# Nanobody mutations against a DUF2442 domain-containing protein

A tryptophan, flanked by a proline and a leucine, stands out in a loop of the target, a bacterial DUF2442 domain-containing protein. The site under study also includes hydrophobic strand residues and adjacent aspartates near the C-terminus. The binder is a 123-residue nanobody.

Target sequence: MSTLAAKVMEPLVSATYAYFVNQILYVSLSDGREISVPINKIPWLHWLATATPAQRQNWSLEPNGFAIYWEDLDDGI

Starting nanobody: QVQLQESGGGLVQAGGSLRLSCTTSGLTSSLHKYSWFRQAPGEEREFVGAIKRSGGSTDYADSVKGRFTISRDNAKNTFYLQMNSLKTEDTAVYYCAARGRFFSLLNPEYAYWGQGTQVTVSS

Predicted structure:
Amino acid sequence: MSTLAAKVMEPLVSATYAYFVNQILYVSLSDGREISVPINKIPWLHWLATATPAQRQNWSLEPNGFAIYWEDLDDGI
Amino acid sequence: QVQLQESGGGLVQAGGSLRLSCTTSGLTSSLHKYSWFRQAPGEEREFVGAIKRSGGSTDYADSVKGRFTISRDNAKNTFYLQMNSLKTEDTAVYYCAARGRFFSLLNPEYAYWGQGTQVTVSS
């Protein structure tokens, strides 16, 4: 049986790009979706919500594609 | 796989001090960030402050800067919130939380939460 249930933990979707519009972070996913994250309304993201535009722009994708890292902030999602 | 438990809440007069503790247990070697949040009745949960496992990077909400301090005791698997110069506005249920290296919107199980402890500041 090679059903999707047997492979439920396999990472099929990863982040490919990110950008900000005001206080909303948009994340592009490898399956074509885009998610929006209102960083000013998520308490766990205070460090990003208070960052400068330059700090927000200095991001990179972790090698596995499941995290976005902000170098100047030494933190990620 | 990680459990958190707050202690130290209670009733305190305005201007007073209180120290909250959060004991972590289970697979604690995976934890990299330790945080305090609070929620007053009828309000959304509010970030209070955080400290990274390294101990060198702290972050605080503007409303508590200069009054609250987060610290860790790695040997006891415990982190603390020292609250000084308390105000009635600080009255809330306080929650400790911890997570791995990154907050993950695709894998939220990396964020672990305590059950909360009440802090009441009387005038």

All structures here are predicted, and the effect of each mutation is inferred from the modelled interface rather than measured. Numbering is sequential along each chain and follows no antibody scheme. Mutations are always in the nanobody, and each variant is built on and compared with the best design so far, called the reference. The first reference is the starting nanobody, which the model cannot place on the target with confidence.

## 1. Lys52 to Tyr

Changing Lys52 to Tyr in CDR2 is predicted to impair binding. A flexible, positive side chain gives way to a neutral ring, but neither design docks reliably, so no contact explains the difference. The reference is unchanged.

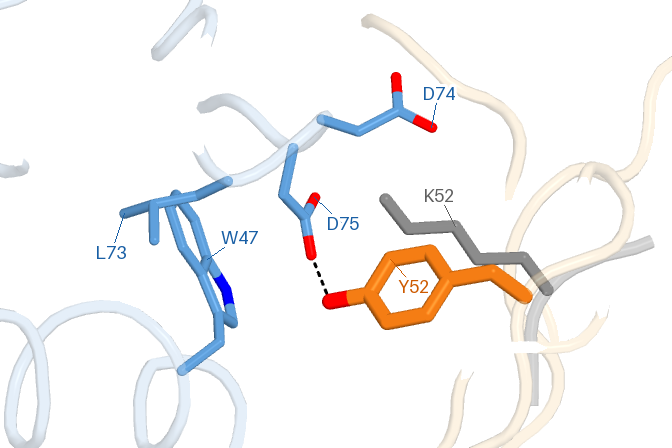
Lys52 to Tyr is shown with target Trp47, Leu73, Asp74 and Asp75, with the old side chain gray, the new one orange and target residues blue. Throughout, dashed lines are the polar contacts of just the one model drawn; the text counts only contacts that most of the models share.

## 2. His32 to Asn and Lys52 to Tyr

Combining His32 to Asn in CDR1 with Lys52 to Tyr also scores below the reference. The smaller amide does not make up for the tyrosine, and the binding mode remains uncertain. Both mutations are dropped.

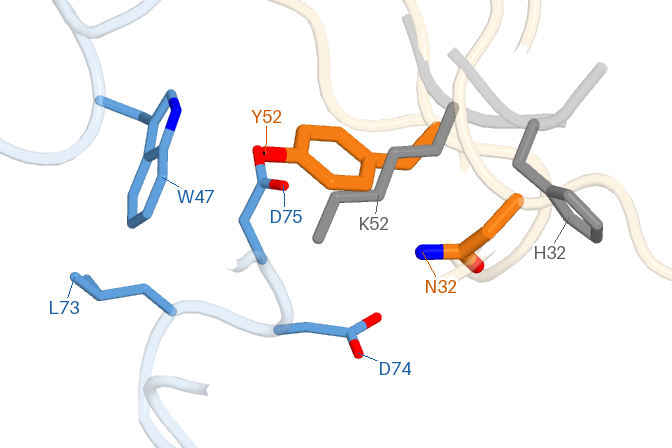
Lys52 to Tyr and His32 to Asn are shown with target Trp47, Leu73, Asp74 and Asp75.

## 3. Arg101 to Pro and Phe103 to Trp

In CDR3, Arg101 to Pro with Phe103 to Trp is predicted to be about neutral. Proline restricts the backbone and tryptophan enlarges the aromatic surface, yet no well-defined complex emerges. The starting nanobody remains the reference.

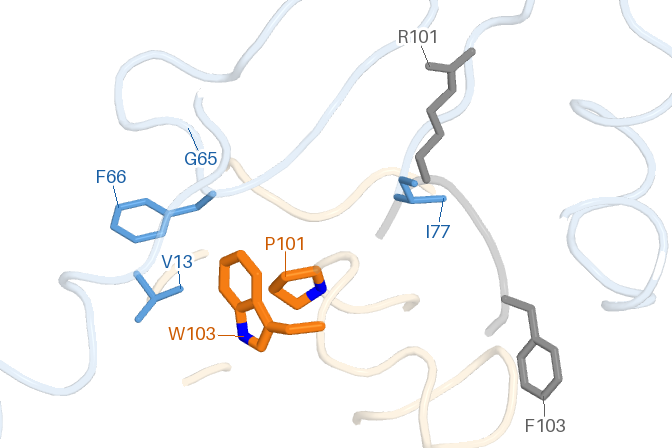
Phe103 to Trp and Arg101 to Pro are shown with target Val13, Gly65, Phe66 and Ile77, the old binder overlaid on the new pose.

## 4. Phe102 to Tyr and Phe103 to Tyr

Phe102 to Tyr and Phe103 to Tyr, both in CDR3, are together predicted to improve binding. The nanobody now docks in a defined way. Tyr102 hydrogen-bonds to target Glu62 and rests against that residue, Ala67, Tyr69, Asp75, Gly76 and Ile77. Tyr103 lies against target Ile42, Trp44 and Leu45.

Tyrosine keeps the ring while adding a hydroxyl, which plausibly suits the partly polar surface around position 102, although the credit cannot be divided between the mutations. This variant becomes the reference.

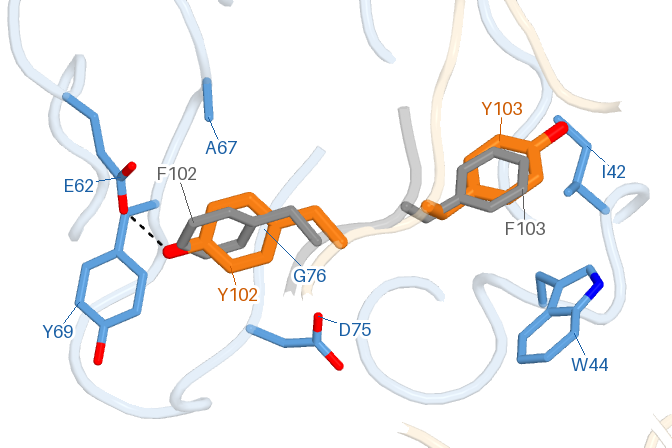
Phe102 to Tyr and Phe103 to Tyr are shown with target Ile42, Trp44, Glu62, Ala67, Tyr69, Asp75 and Gly76.

## 5. Arg99 to Phe and Tyr102 to Ser

The CDR3 pair Arg99 to Phe and Tyr102 to Ser is predicted to destabilize the complex severely. In the reference, Arg99 leans on target Trp44 and forms a salt bridge with Asp75. Phenylalanine cannot supply that charge, and serine is probably too short to reach Glu62 or cover the surface under Tyr102. The defined binding mode is lost, and neither mutation is kept.

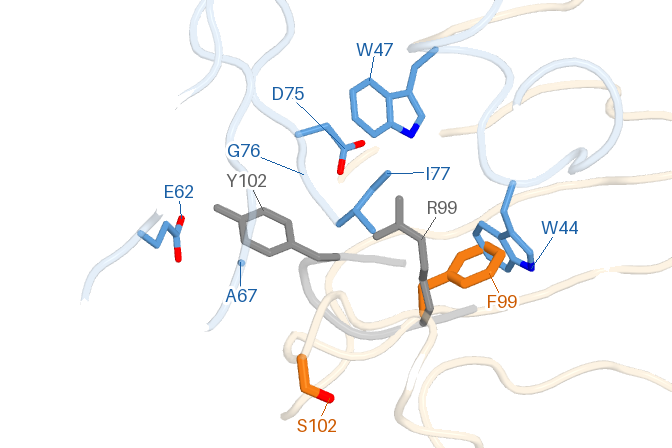
Tyr102 to Ser and Arg99 to Phe are overlaid on the reference pose, with target Trp44, Glu62, Ala67 and Asp75.

## 6. Ala97 to Leu and Tyr102 to Asp

Ala97 to Leu together with Tyr102 to Asp, again in CDR3, is expected to hurt binding. Ala97 touches target Trp44, where leucine may be too bulky. Aspartate removes the ring at 102 and would bring negative charge near target Glu62 and Asp75. Either could explain why the variant cannot be placed reliably, and the reference stands.

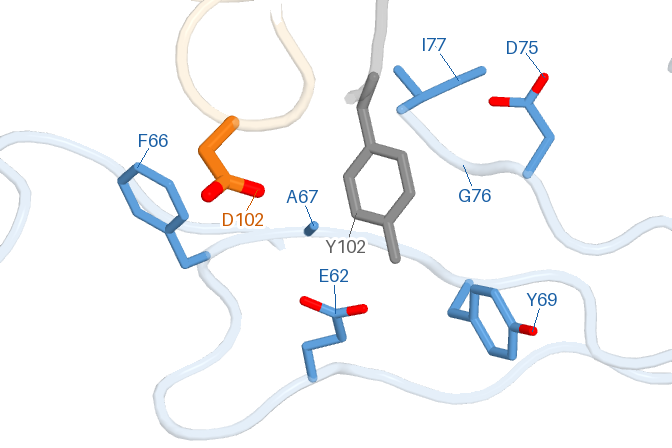
Tyr102 to Asp is overlaid on the reference pose, with target Glu62, Ala67, Tyr69 and Asp75.

## 7. Lys52 to Tyr and Tyr103 to Trp

With Lys52 to Tyr and Tyr103 to Trp, the design scores far below the reference. Lys52 had formed a salt bridge with target Asp74 and a hydrogen bond to its backbone, and tyrosine lacks the necessary charge for the former. Tryptophan may also fit poorly against target Ile42, Trp44 and Leu45. Docking becomes uncertain, and the pair is discarded.

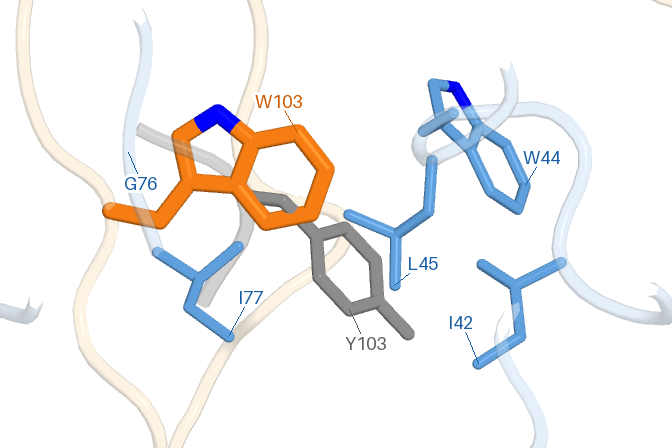
Tyr103 to Trp is shown with target Ile42, Trp44, Leu45, Gly76 and Ile77.

## 8. Lys33 to Met and Arg99 to Met

Mutating Lys33 to Met in CDR1 and Arg99 to Met in CDR3 is predicted to be strongly deleterious. Both original residues form salt bridges with target Asp75, and the variant has no dependable pose. Because methionine keeps a long, flexible chain, the result suggests that positive charge matters beside this aspartate. The reference is retained.

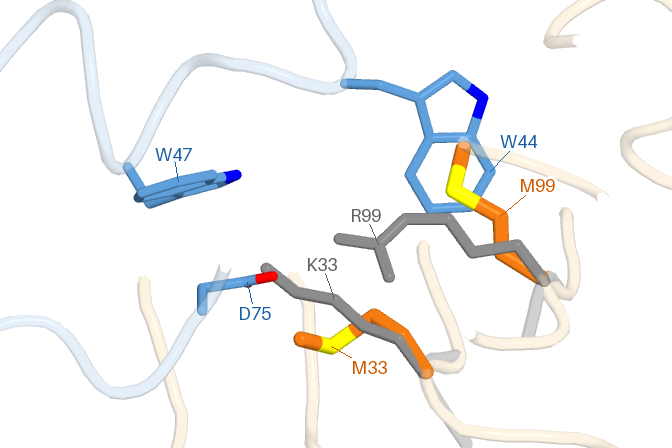
Lys33 to Met and Arg99 to Met are overlaid on the reference pose, with target Trp44, Trp47 and Asp75.

## 9. Asp59 to Arg

Asp59 to Arg, in CDR2, is predicted to stabilize the complex. Asp59 had hydrogen-bonded to target His46, whereas Arg59 bonds to the backbone of target Leu73. Elsewhere, nanobody framework residue Trp113 gains contact with target Pro43.

Arginine's reach and hydrogen-bond donors suit a backbone carbonyl, and the charge reversal may also complement the nearby target Asp74 and Asp75. The mutation is carried forward.

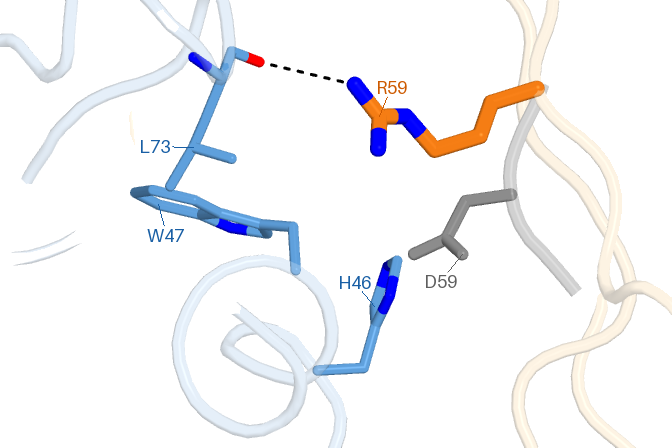
Asp59 to Arg is shown with target His46, Trp47 and Leu73.

## 10. Lys52 to Arg and Ser104 to Asp

Lys52 to Arg in CDR2, paired with Ser104 to Asp in CDR3, scores above the reference. Arg52 keeps the hydrogen bond to the backbone of target Asp74 but not the salt bridge. Position 104 has no persistent target contact as either residue.

Nanobody Tyr103 gains a backbone-to-backbone hydrogen bond with target Gly76. This may reflect a better-seated CDR3, but the contacts do not show which mutation is responsible. Both enter the reference.

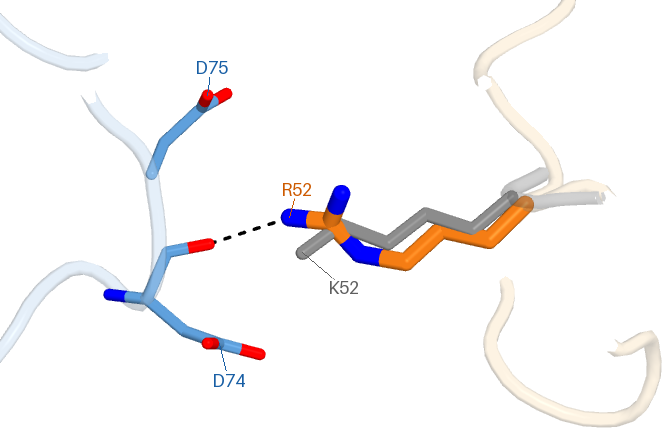
Lys52 to Arg is shown with target Asp74 and Asp75.

## 11. Arg99 to Phe and Tyr103 to Asn

Arg99 to Phe with Tyr103 to Asn is predicted to impair binding sharply. The nanobody adopts a different pose, in which Phe99 still touches target Trp44 but has no salt bridge to Asp75. Asn103 leaves the target's Ile42, Trp44 and Leu45, loses the Gly76 bond, and instead contacts Val13 and hydrogen-bonds to its backbone. These new contacts apparently do not compensate, and the variant is set aside.

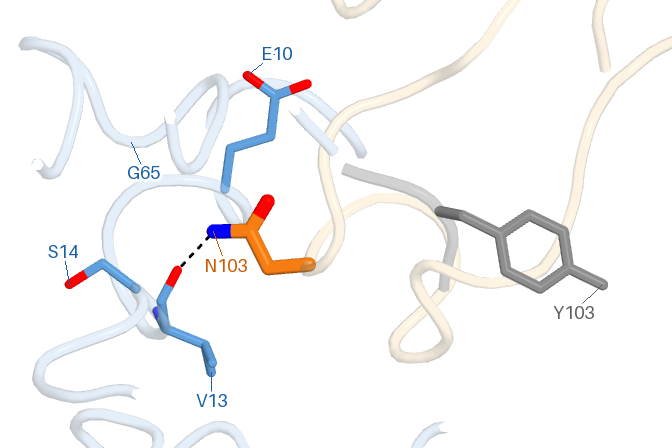
Tyr103 to Asn is shown with target Glu10, Val13, Ser14 and Gly65, the old binder overlaid on the new pose.

## 12. Arg52 to Tyr and Arg99 to Asn

Introducing Arg52 to Tyr and Arg99 to Asn is expected to hurt binding badly. The arginines had engaged the backbone of target Asp74 and the side chain of Asp75, respectively. Both replacements can form hydrogen bonds, but neither is positive, which may be why no clear binding mode survives. Both arginines stay.

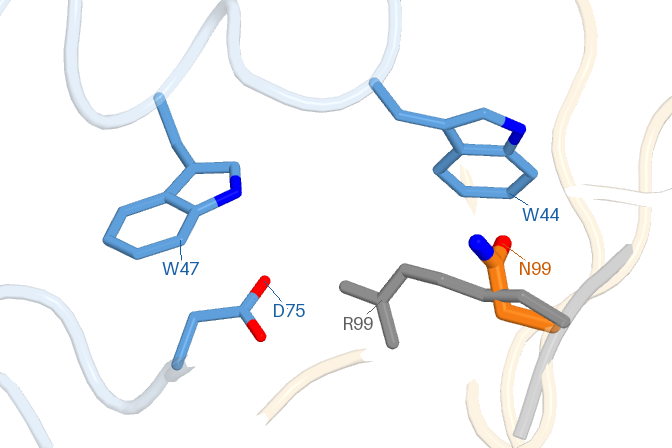
Arg99 to Asn is overlaid on the reference pose, with target Trp44, Trp47 and Asp75.

## 13. Leu105 to Ile and Tyr110 to Lys

The CDR3 mutations Leu105 to Ile and Tyr110 to Lys are jointly predicted to be beneficial. Leu105 had touched target Val37 and Ile77, and Ile105 extends this contact to Val27 and Ile35. Position 110 makes no lasting target contact before or after. Nanobody Ser35 loses contact with target Trp44, and the bond between nanobody Tyr103 and target Gly76 disappears.

Isoleucine's branching may fit these hydrophobic strands more closely, though an indirect effect of Lys110 cannot be excluded. The variant becomes the reference.

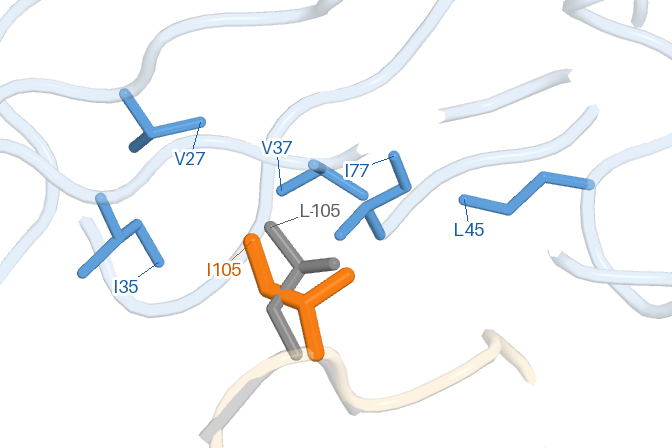
Leu105 to Ile is shown with target Val27, Ile35, Val37, Leu45 and Ile77.

## 14. Ala98 to Phe and Arg99 to Val

A variant carrying Ala98 to Phe and Arg99 to Val in CDR3 scores far below the reference. Ala98 only grazes target Trp44, and a ring here might crowd the loop. Valine has neither the length nor the charge that lets Arg99 span target Trp44 and Asp75. The model cannot settle on a pose, and both mutations are rejected.

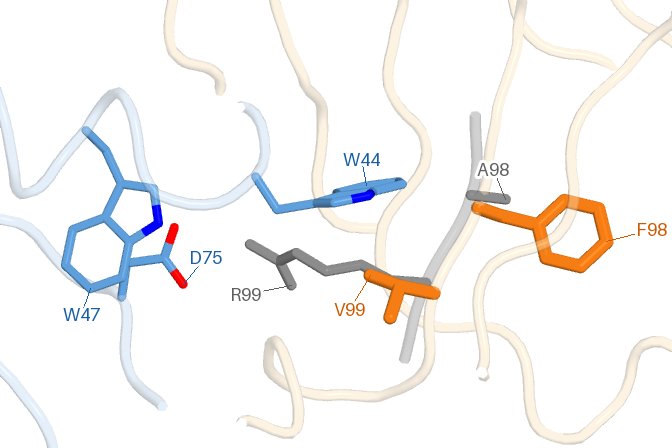
Arg99 to Val and Ala98 to Phe are shown with target Trp44, Trp47 and Asp75.

## 15. Arg99 to Leu and Tyr103 to Trp

Arg99 to Leu and Tyr103 to Trp are together predicted to destabilize the complex greatly. The binding mode shifts, with Leu99 against target Trp44 but unable to pair with Asp75. Trp103 moves to target Val13, Ala15, Val27, Leu29, Phe66 and Ile68, and hydrogen-bonds to the Val13 backbone. Even this broad hydrophobic contact seems not to replace the original arrangement, so the reference holds.

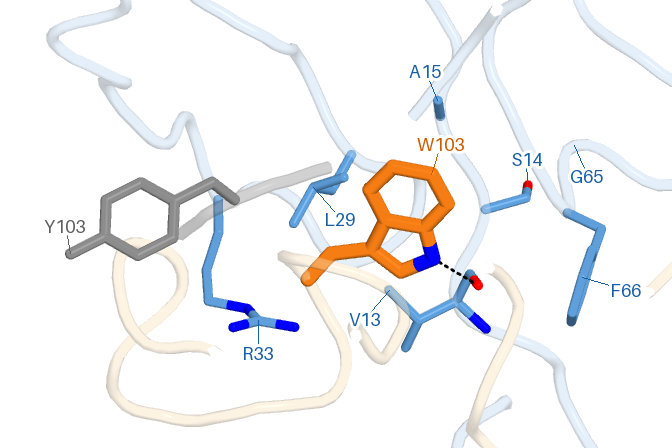
Tyr103 to Trp is shown with target Val13, Ala15, Leu29 and Phe66, the old binder overlaid on the new pose.

## 16. Tyr103 to Asp and Ile105 to Met

Tyr103 to Asp with Ile105 to Met is predicted to be highly deleterious. Aspartate would put a charge against the target's nonpolar Ile42, Trp44 and Leu45, while methionine may fill the strand patch less snugly than isoleucine. The variant lacks a reliable pose and is not kept.

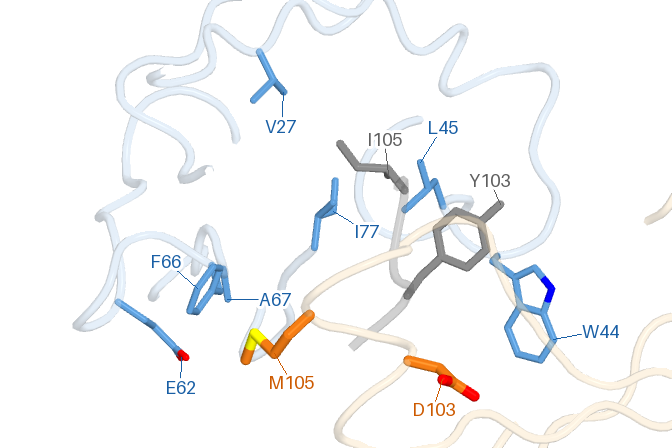
Ile105 to Met and Tyr103 to Asp are overlaid on the reference pose, with target Val27, Trp44, Leu45 and Ile77.

## What the predictions favor

The best design is variant 13, which scores far above the start and has a confidently modelled interface. It carries Lys52 to Arg, Asp59 to Arg, Phe102 to Tyr, Phe103 to Tyr, Ser104 to Asp, Leu105 to Ile and Tyr110 to Lys.

Final nanobody: QVQLQESGGGLVQAGGSLRLSCTTSGLTSSLHKYSWFRQAPGEEREFVGAIRRSGGSTRYADSVKGRFTISRDNAKNTFYLQMNSLKTEDTAVYYCAARGRYYDILNPEKAYWGQGTQVTVSS

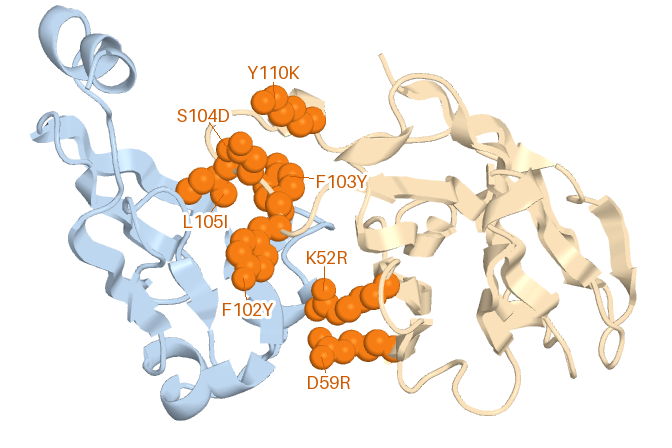
The whole final complex is shown with the target pale blue, the nanobody pale orange and side chains that differ from the start as orange spheres.

Target Trp44 is the center of the modelled interface, surrounded by nanobody Phe37, Ala97, Arg99, Tyr103, Ala111 and Trp113. Framework aromatics also cover its neighbors, with Phe37 and Trp113 on target Pro43, and Phe37 and Phe47 on target His46.

The predictions favor positive side chains facing the target's acidic C-terminal segment: Lys33 and Arg99 for Asp75, and Arg52 for the Asp74 backbone. Arginine is also favored at 59, although its bond to target Leu73 is not evident in the final model. In CDR3, they favor tyrosine at 102 to reach target Glu62, tyrosine at 103 to cover Ile42, Trp44 and Leu45, and a branched hydrophobic residue at 105 for Val27, Ile35, Val37 and Ile77.

They disfavor tyrosine at 52, small polar or acidic residues at 102 and 103, and, once the pose is established, tryptophan at 103 or added bulk at 97 and 98. Apart from Tyr52, these warnings rest on paired mutations alone. The same caveat applies to the most consistent pattern: every variant that replaces Arg99 with an uncharged residue is predicted to bind far more weakly.